# Minibinder design against proteasome assembly chaperone 4

The target is proteasome assembly chaperone 4 from Saprolegniaceae, possibly a single domain of it.

Target sequence: MADQVTTMMDGLHVAQDPAAADGARIINFSSKFVDQAFNVQLWLLEHACFVWIGLTSDAAALGSLSTAIKTPYDPFPLAASLLGGPGDEAEAQIAQRLVLKTKKQVFVSCNLPDDPELAAFVERAILARLRDEAFV

Starting binder sequence: PSEEEKIKELLKEIVKEYPELKGVDVDKLVKDIKEGKYQGGFNYLELPLKVLIEGVLSEEDKETLKKMIKNQIKKYKKENQ

Predicted starting complex, target first:
Amino acid sequence: MADQVTTMMDGLHVAQDPAAADGARIINFSSKFVDQAFNVQLWLLEHACFVWIGLTSDAAALGSLSTAIKTPYDPFPLAASLLGGPGDEAEAQIAQRLVLKTKKQVFVSCNLPDDPELAAFVERAILARLRDEAFV
Amino acid sequence: PSEEEKIKELLKEIVKEYPELKGVDVDKLVKDIKEGKYQGGFNYLELPLKVLIEGVLSEEDKETLKKMIKNQIKKYKKENQ
Repeated sequence: MADQVTTMMDGLHVAQDPAAADGARIINFSSKFVDQAFNVQLWLLEHACFVWIGLTSDAAALGSLSTAIKTPYDPFPLAASLLGGPGDEAEAQIAQRLVLKTKKQVFVSCNLPDDPELAAFVERAILARLRDEAFV
Repeated sequence: PSEEEKIKELLKEIVKEYPELKGVDVDKLVKDIKEGKYQGGFNYLELPLKVLIEGVLSEEDKETLKKMIKNQIKKYKKENQ
């Protein structure tokens, strides 16, 4: 139960998600960068991680989806777009950097405006949460 | 085959695999997701289904995603009865 206090300090919603299943944790949290409030949903799986990012002011939407995975041939992870087509390089790069930290395949849906400082802040918040969950 | 057809076929396989989902109308479920009439359908069905179709996942993670989808379909079934 000490984990509940730590979770609340990061603006985390401590919730038992009814869709959750064995072998997965679903984490929802919110934070703020300047005047931009954002939501993050994490799915923590045995060998993979999902990350959905969106502004609190926006309705939740599919947006785009990218994936990244470490290969034996390149120290930098390989990325691909699964939905929304090429052109969302920030999304793919977040996925690639998260692979380096988690050592797992990562899926990212990033629905943020084109603002590198916001994106960097959100990525740091995600990493901090992943460390709190002992996923990294 | 189209992405919708792949999603529909995968949903049919999942409904067949889990006896507690007997009676679920997959065509209606797909329509309800597309029309935004099902809360949670995007985050808990459409995204994990897309990942199952396009992703390269371990068998363990595939089974975990199927169970999450099964639980969400079970919730949908209760709400439509």

All structures and effects described here are computed predictions, not measurements.

## Step 1: Glu60Ile

Glu60Ile, compared with the starting design, is predicted to reduce affinity for the target sharply. Glu60, in the binder's fourth helix, lies against the target's Glu46, placing like charges together. Isoleucine removes that repulsion, yet the variant has no reliable placement on the target. A branched hydrocarbon may simply be a poor neighbour for a charged loop. The starting design remains the running best.

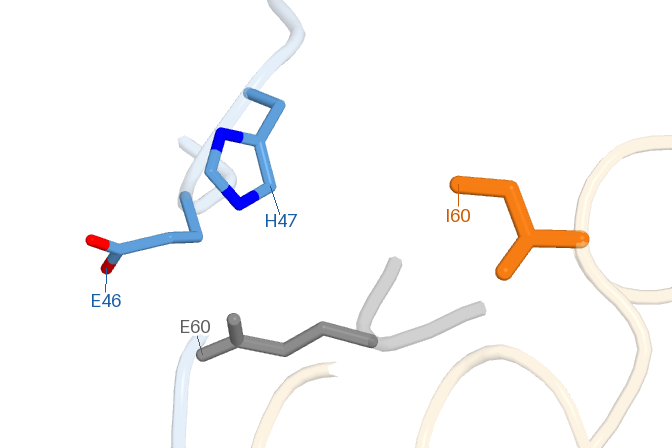
Glu60Ile near the target's Glu46 and His47, overlaid on the earlier pose, with the old side chain gray, the new one orange and target residues blue. These views use one predicted model apiece and draw its polar contacts as dashes; the description keeps to bonds found in a majority of the models.

## Step 2: Asn71Glu

With Asn71Glu, the binder is expected to bind much more tightly. Asn71, in the fourth helix, touches the target's Ala19 and hydrogen-bonds to the backbone of its Ala20, whereas glutamate keeps no lasting contact. Elsewhere, binder Pro48, Lys50 and Met68 gain contacts with target Phe50, Leu62 and Ala24, respectively, and binder Glu60 stops pressing against target Glu46. Releasing the alanine-rich stretch may let the binder settle better onto the hydrophobic surface. This becomes the running best.

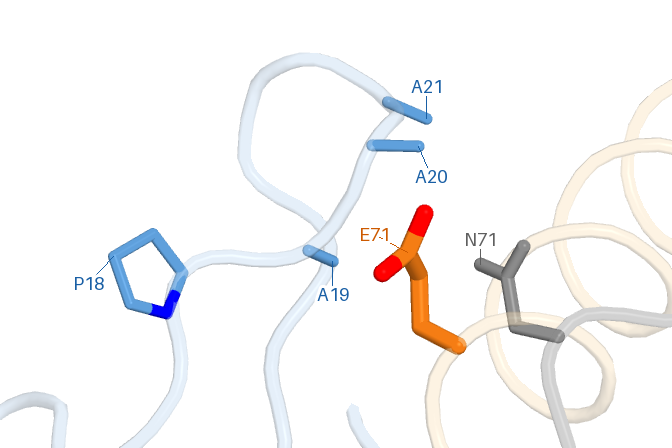
Asn71Glu beside the target's Pro18, Ala19, Ala20 and Ala21.

## Step 3: Thr64Tyr

Thr64Tyr appears to impair predicted binding severely. Thr64, in the fourth helix, only grazes the target's Ala21 and Ala24, and tyrosine does no more than brush its Ala24 and Glu46. The binder shifts, its Pro48 and Leu65 lose target Phe50, and its Met68 loses target Arg25. The ring probably displaces the helix without finding a pocket of its own. Thr64 stays.

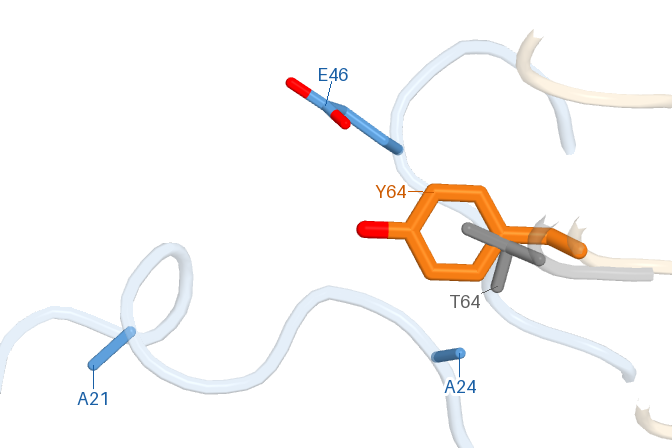
Thr64Tyr with the target's Ala21, Ala24 and Glu46.

## Step 4: Leu65Met

Leu65Met, compared with the running best, is predicted to reduce affinity greatly. Both side chains reach from the fourth helix to the target's Trp43 and Phe50, but binder Pro48 loses its contact with that phenylalanine. The longer methionine may disturb nearby packing, although so small a change in contacts hardly explains so large a loss. The substitution is dropped.

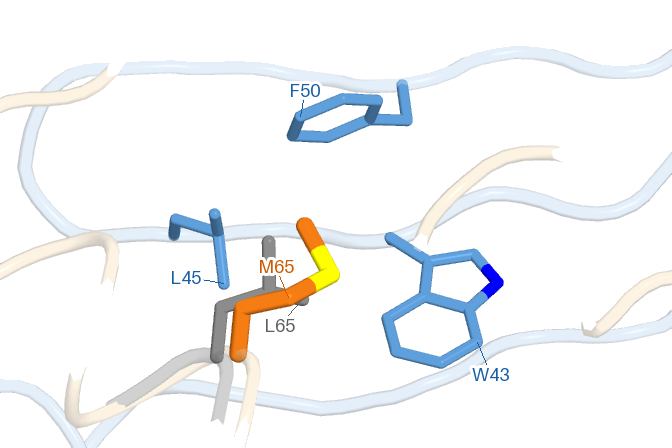
Leu65Met with the target's Trp43, Leu45 and Phe50.

## Step 5: Leu47Met

With Leu47Met, the binder is expected to bind more tightly. Leu47, in the third helix, sits among the target's Phe50, Trp52, Leu62 and Leu65. Methionine gives up target Leu65, keeps the rest and reaches target Val51. Its flexible, unbranched chain plausibly follows this strand surface more closely, and its sulfur suits aromatic neighbours. Met47 joins the running best.

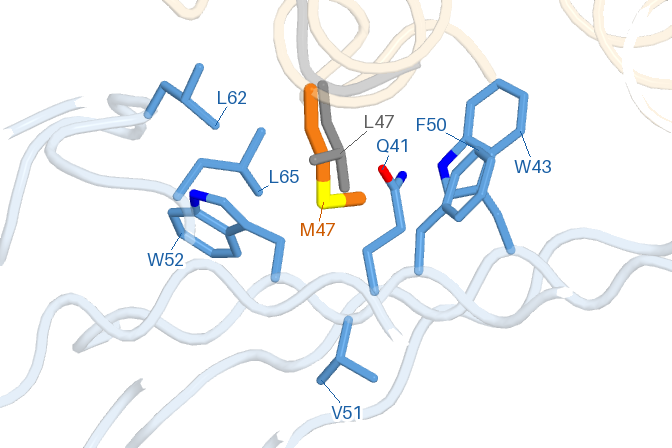
Leu47Met among the target's Phe50, Val51, Trp52, Leu62 and Leu65.

## Step 6: Asp61Gln

Asp61Gln appears to weaken modelled binding greatly. Asp61, in the fourth helix, rests against the target's Leu45 and His47 and hydrogen-bonds to the backbone of its Glu46, His47 and Ala48. A short carboxylate is well suited to gathering a loop's backbone NH groups. The longer, neutral glutamine merely skims target Ala48 and Gln105. The pose moves, and binder residues 44 to 46 lose contacts too, suggesting that the aspartate positions the whole binder. Asp61 is retained.

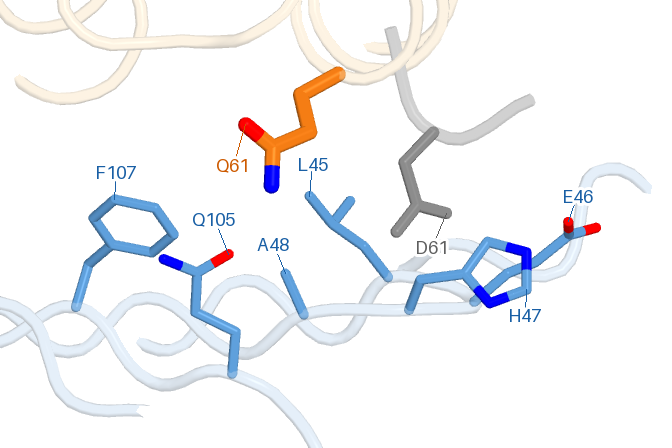
Asp61Gln beside the target's Leu45, Glu46, His47, Ala48 and Gln105.

## Step 7: Gly36Ile

Gly36Ile, compared with the running best, is predicted to reduce affinity substantially. Gly36 lies in a binder loop and just reaches the target's Ala60, while isoleucine makes no persistent contact. The pose shifts, and a new hydrogen bond from binder Glu60 to target His47 does not compensate. The contacts leave the loss unexplained, though the loop may need a backbone shape that only glycine adopts easily. Gly36 stays.

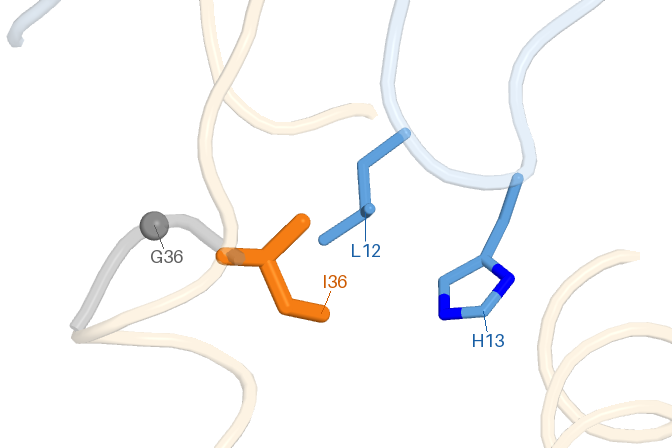
Gly36Ile with the target's Leu12 and His13, the old binder overlaid on the new pose.

## Step 8: Glu60Arg and Lys78Glu

With Glu60Arg and Lys78Glu, the binder is expected to bind more tightly. Arg60 lies along the target's Glu46 and forms a salt bridge with it, turning repulsion into attraction, although binder Asp61 now sits near that same negative charge. Position 78, further along the fourth helix, has no stable target contact as either residue. The salt bridge is the likelier cause and would supply what isoleucine could not, but neither substitution is tested alone. Both are carried forward.

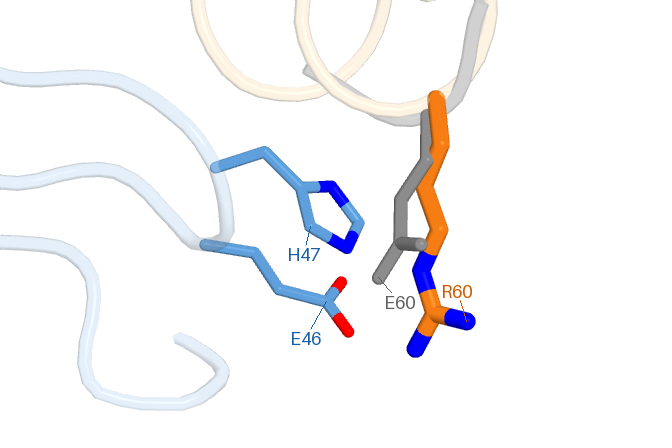
Glu60Arg beside the target's Glu46 and His47.

## Step 9: Gln72Leu

Gln72Leu appears to impair binding in the prediction. Gln72, in the fourth helix, lies against the target's Ile26, whereas leucine contacts its Trp43 instead. Binder Leu45 loses its own contact with that tryptophan, while binder Asp61 gains a hydrogen bond to the backbone of target Ala48. The added hydrophobic group seems to redistribute packing without improving it. Gln72 is kept.

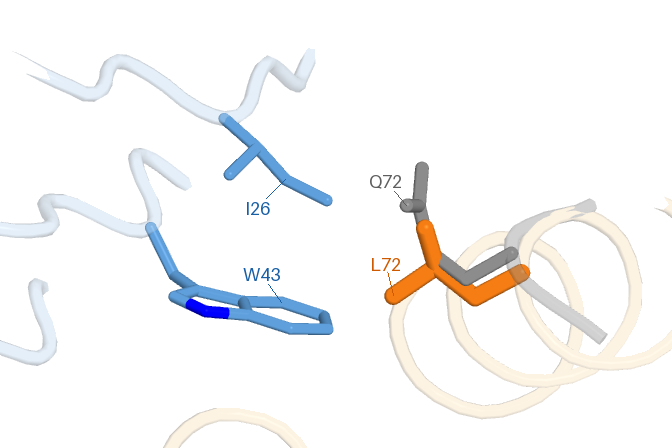
Gln72Leu with the target's Ile26 and Trp43.

## Step 10: Tyr44Glu, Leu57Ala and Arg60Asp

Tyr44Glu, Leu57Ala and Arg60Asp together, compared with the running best, are predicted to reduce affinity sharply. No dependable pose emerges. Tyr44, in a binder loop, lightly touches the target's Gln41 and Trp43, so glutamate would bring charge near an aromatic surface. Alanine shortens the loop residue that covers target Phe107, and aspartate replaces the salt bridge to target Glu46 with a like charge. Any of these could be responsible, and none is kept.

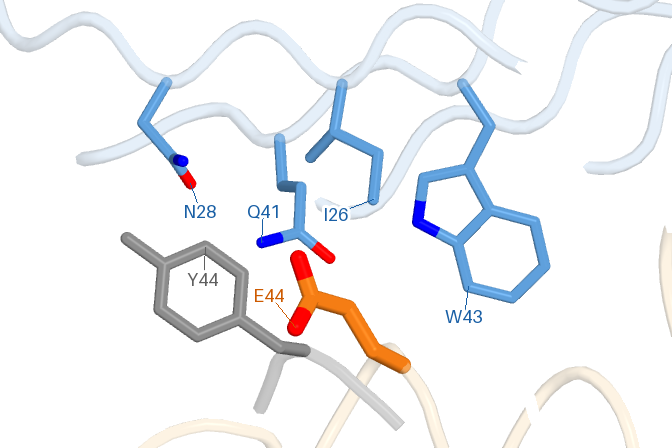
Tyr44Glu with the target's Ile26, Asn28, Gln41 and Trp43.

## Step 11: Phe42Trp

With Phe42Trp, the binder is expected to bind about as tightly as before. Phe42, in a binder loop, contacts the target's Asn28, Asn39 and Trp52. Tryptophan holds none of these steadily, while binder Asp61 gains a hydrogen bond to the backbone of target Ala48. Either the changes offset each other or the ring's contacts contribute little. The running best keeps Phe42.

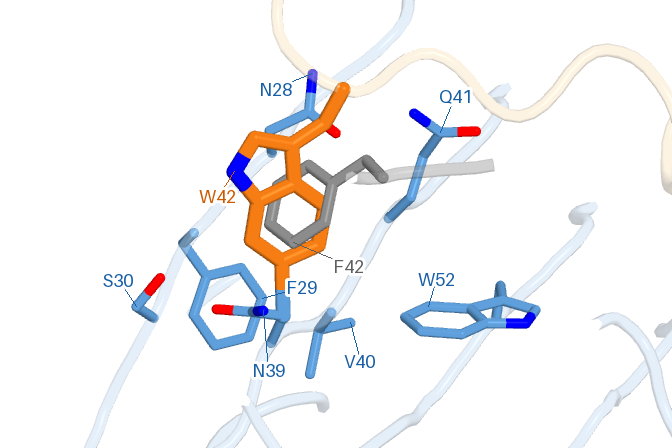
Phe42Trp near the target's Asn28, Asn39, Gln41 and Trp52.

## Step 12: Tyr44Asn, Leu45Arg and Glu46Val

Tyr44Asn, Leu45Arg and Glu46Val together appear to impair predicted binding severely. The variant cannot be placed with confidence. Beforehand, binder Tyr44 skims target Gln41 and Trp43, while at the start of the third helix Leu45 leans on target Trp43 and Glu46 on target Leu62. Putting a charged arginine into a hydrophobic contact is a plausible cause, but losing the tyrosine ring or adding a helix-disfavouring valine could also matter. All three are discarded.

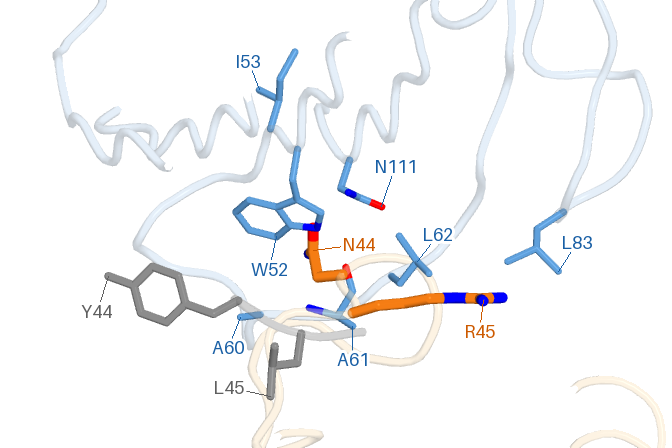
Tyr44Asn and Leu45Arg, overlaid on the earlier pose, near the target's Trp52, Ala60, Ala61 and Leu62.

## Step 13: Tyr44Leu, Val56Asn and Leu65Gly

Tyr44Leu, Val56Asn and Leu65Gly together, compared with the running best, are predicted to enhance affinity. Where tyrosine made only glancing contacts, Leu44 nestles against the target's Trp52, Ala60 and Ala61, and its backbone hydrogen-bonds to target Gln41. Loop residue Asn56 grazes target Gln105 just as valine did. Gly65 gives up leucine's packing against target Trp43 and Phe50, only brushing target Trp43 and Leu45.

Elsewhere, the backbone of binder Gly55 bonds to target Gln105, binder Thr64 meets target Leu45, and binder Asp61 is no longer close to the charge of target Glu46. Leucine may fit the hydrophobic patch better, and glycine may let the fourth helix approach more closely, but the credit cannot be divided. All three enter the running best.

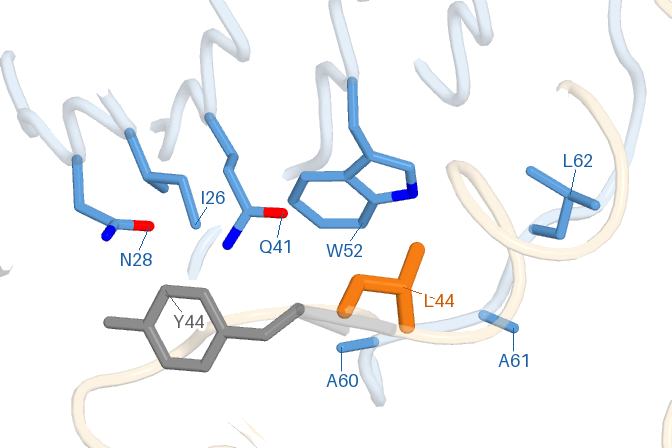
Tyr44Leu with the target's Gln41, Trp52, Ala60, Ala61 and Leu62.

## Step 14: Asp61Phe and Gln72Phe

With Asp61Phe and Gln72Phe, the binder is expected to bind far less tightly. Its position on the target becomes uncertain. Phenylalanine can reproduce neither Asp61's hydrogen bonds to the backbone of target residues 46 to 48 nor the bond Gln72 now makes to target Asp17 while lying against target Ile26 and Trp43. Both positions fared worse when changed singly, so both may contribute here. Neither substitution is kept.

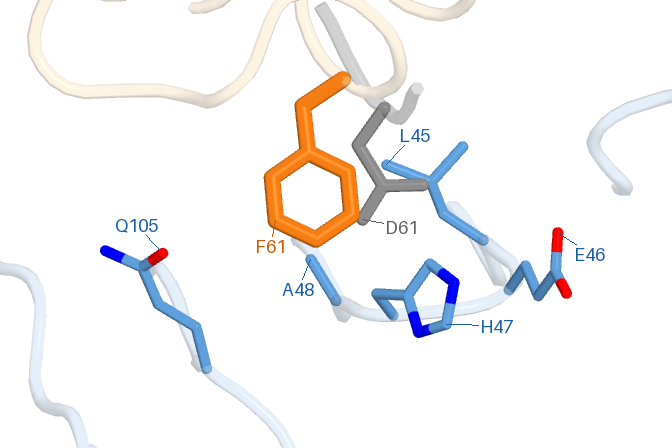
Asp61Phe beside the target's Leu45, Glu46, His47 and Ala48.

## Step 15: Gly41Tyr

Gly41Tyr appears to have essentially no effect on predicted binding. Gly41, in a binder loop, has no regular partner on the target, and tyrosine adds a contact with target Asn39. A ring against a polar residue at the rim probably buries too little hydrophobic surface to matter. The running best is unchanged.

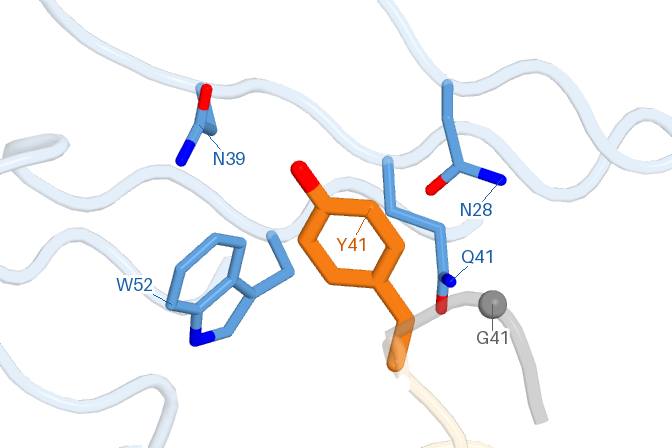
Gly41Tyr near the target's Asn28, Asn39, Gln41 and Trp52, the old binder overlaid on the new pose.

## Step 16: Met68Phe

Met68Phe, compared with the running best, is predicted to reduce affinity greatly. Met68 extends from the fourth helix to fit among the target's Ala24, Arg25, Ile26, Trp43 and Leu45. With phenylalanine, no credible pose is found. The site probably needs a chain that can bend to its shape, which a rigid ring cannot do. Met68 stays.

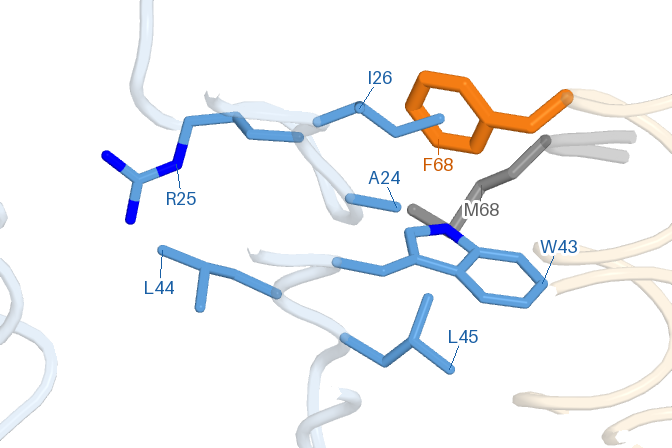
Met68Phe among the target's Ala24, Arg25, Ile26, Trp43 and Leu45.

## Step 17: Val51Trp

With Val51Trp, the binder is expected to bind much less tightly. Val51, in the third helix, sits against the target's Phe50 and Phe107, and the tryptophan variant has no well-defined placement. An indole is likely too large for the space, holding the helix away from the target's strands. Val51 is retained.

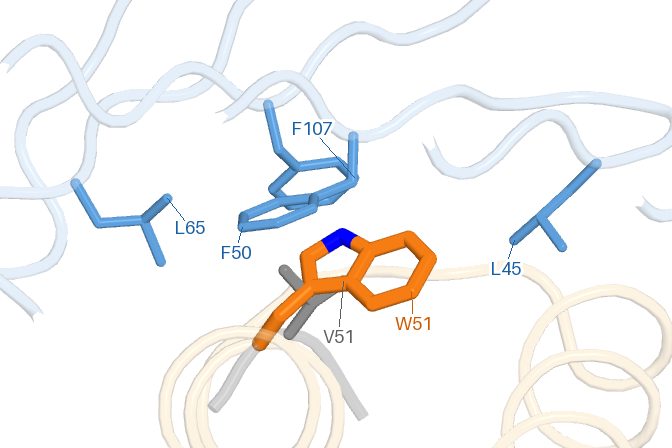
Val51Trp with the target's Leu45, Phe50, Leu65 and Phe107.

## Step 18: Asn56Ser and Thr64His

Asn56Ser and Thr64His together appear to impair modelled binding. Ser56 keeps asparagine's faint contact with the target's Gln105. His64 trades threonine's firm contact with target Leu45 for slight ones with that residue and target Asp22. This points to position 64, where tyrosine's ring was also unfavourable, though the serine's effect is not separated. Both substitutions are dropped.

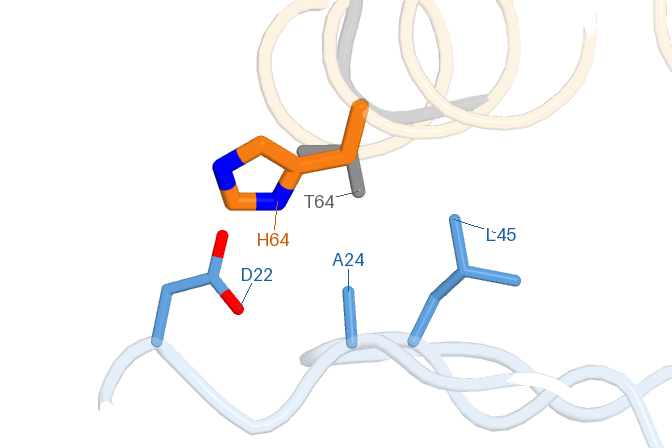
Thr64His with the target's Asp22, Ala24 and Leu45.

## Step 19: Gly65Arg

Gly65Arg, compared with the running best, is predicted to reduce affinity sharply. Gly65 lies just within reach of the target's Trp43 and Leu45, and arginine leaves the binder without a trustworthy pose. A long, charged side chain would probably crowd this hydrophobic spot and be hard to bury. Gly65 stays.

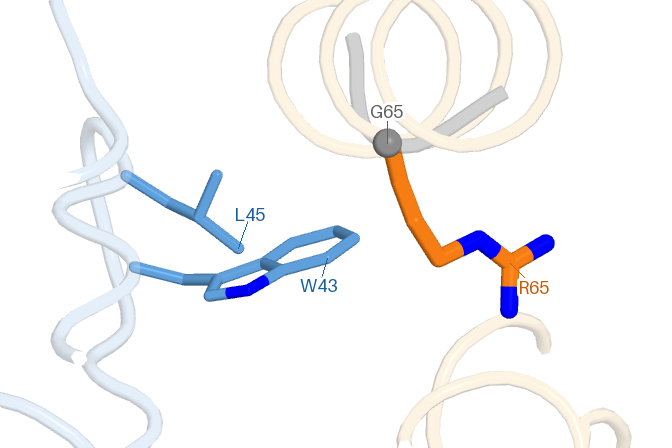
Gly65Arg facing the target's Trp43 and Leu45.

## The final design

The best design overall comes from step 13 and carries Tyr44Leu, Leu47Met, Val56Asn, Glu60Arg, Leu65Gly, Asn71Glu and Lys78Glu. It is predicted to bind much more tightly than the starting design, with a confidently modelled interface.

Final binder sequence: PSEEEKIKELLKEIVKEYPELKGVDVDKLVKDIKEGKYQGGFNLLEMPLKVLIEGNLSERDKETGKKMIKEQIKKYKEENQ

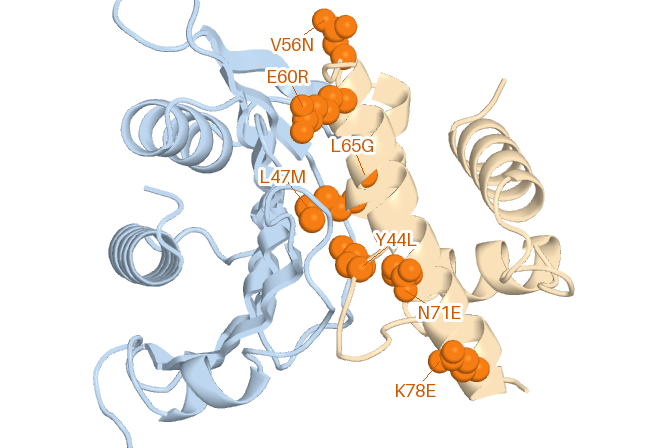
The final complex, with the target pale blue, the binder pale orange and side chains that differ from the start as orange spheres.

## What the predictions favor

The predictions favor compact or flexible hydrophobic side chains over the target's Trp43, Phe50, Trp52 and Phe107. Binder Met47 and Met68 follow this surface, and the small Val51 fits against the two phenylalanines. Binder Leu44, Leu45, Pro48, Leu57 and Ile69 extend the cover, though none is tested alone.

Around that core, they favor well-matched polar groups. Binder Asp61 should stay a short carboxylate, holding the backbone of target residues 46 to 48. Arginine at binder position 60 complements target Glu46, and glutamine at 72 reaches target Asp17 while touching target Ile26 and Trp43. Glutamate is preferred to asparagine at binder position 71, even without a lasting contact of its own.

Added bulk is the main thing to avoid: rings at binder positions 51, 64 and 68, long chains such as methionine or arginine at 65, and isoleucine in place of Gly36. Larger aromatics at binder positions 41 and 42 are tolerated but bring no predicted gain.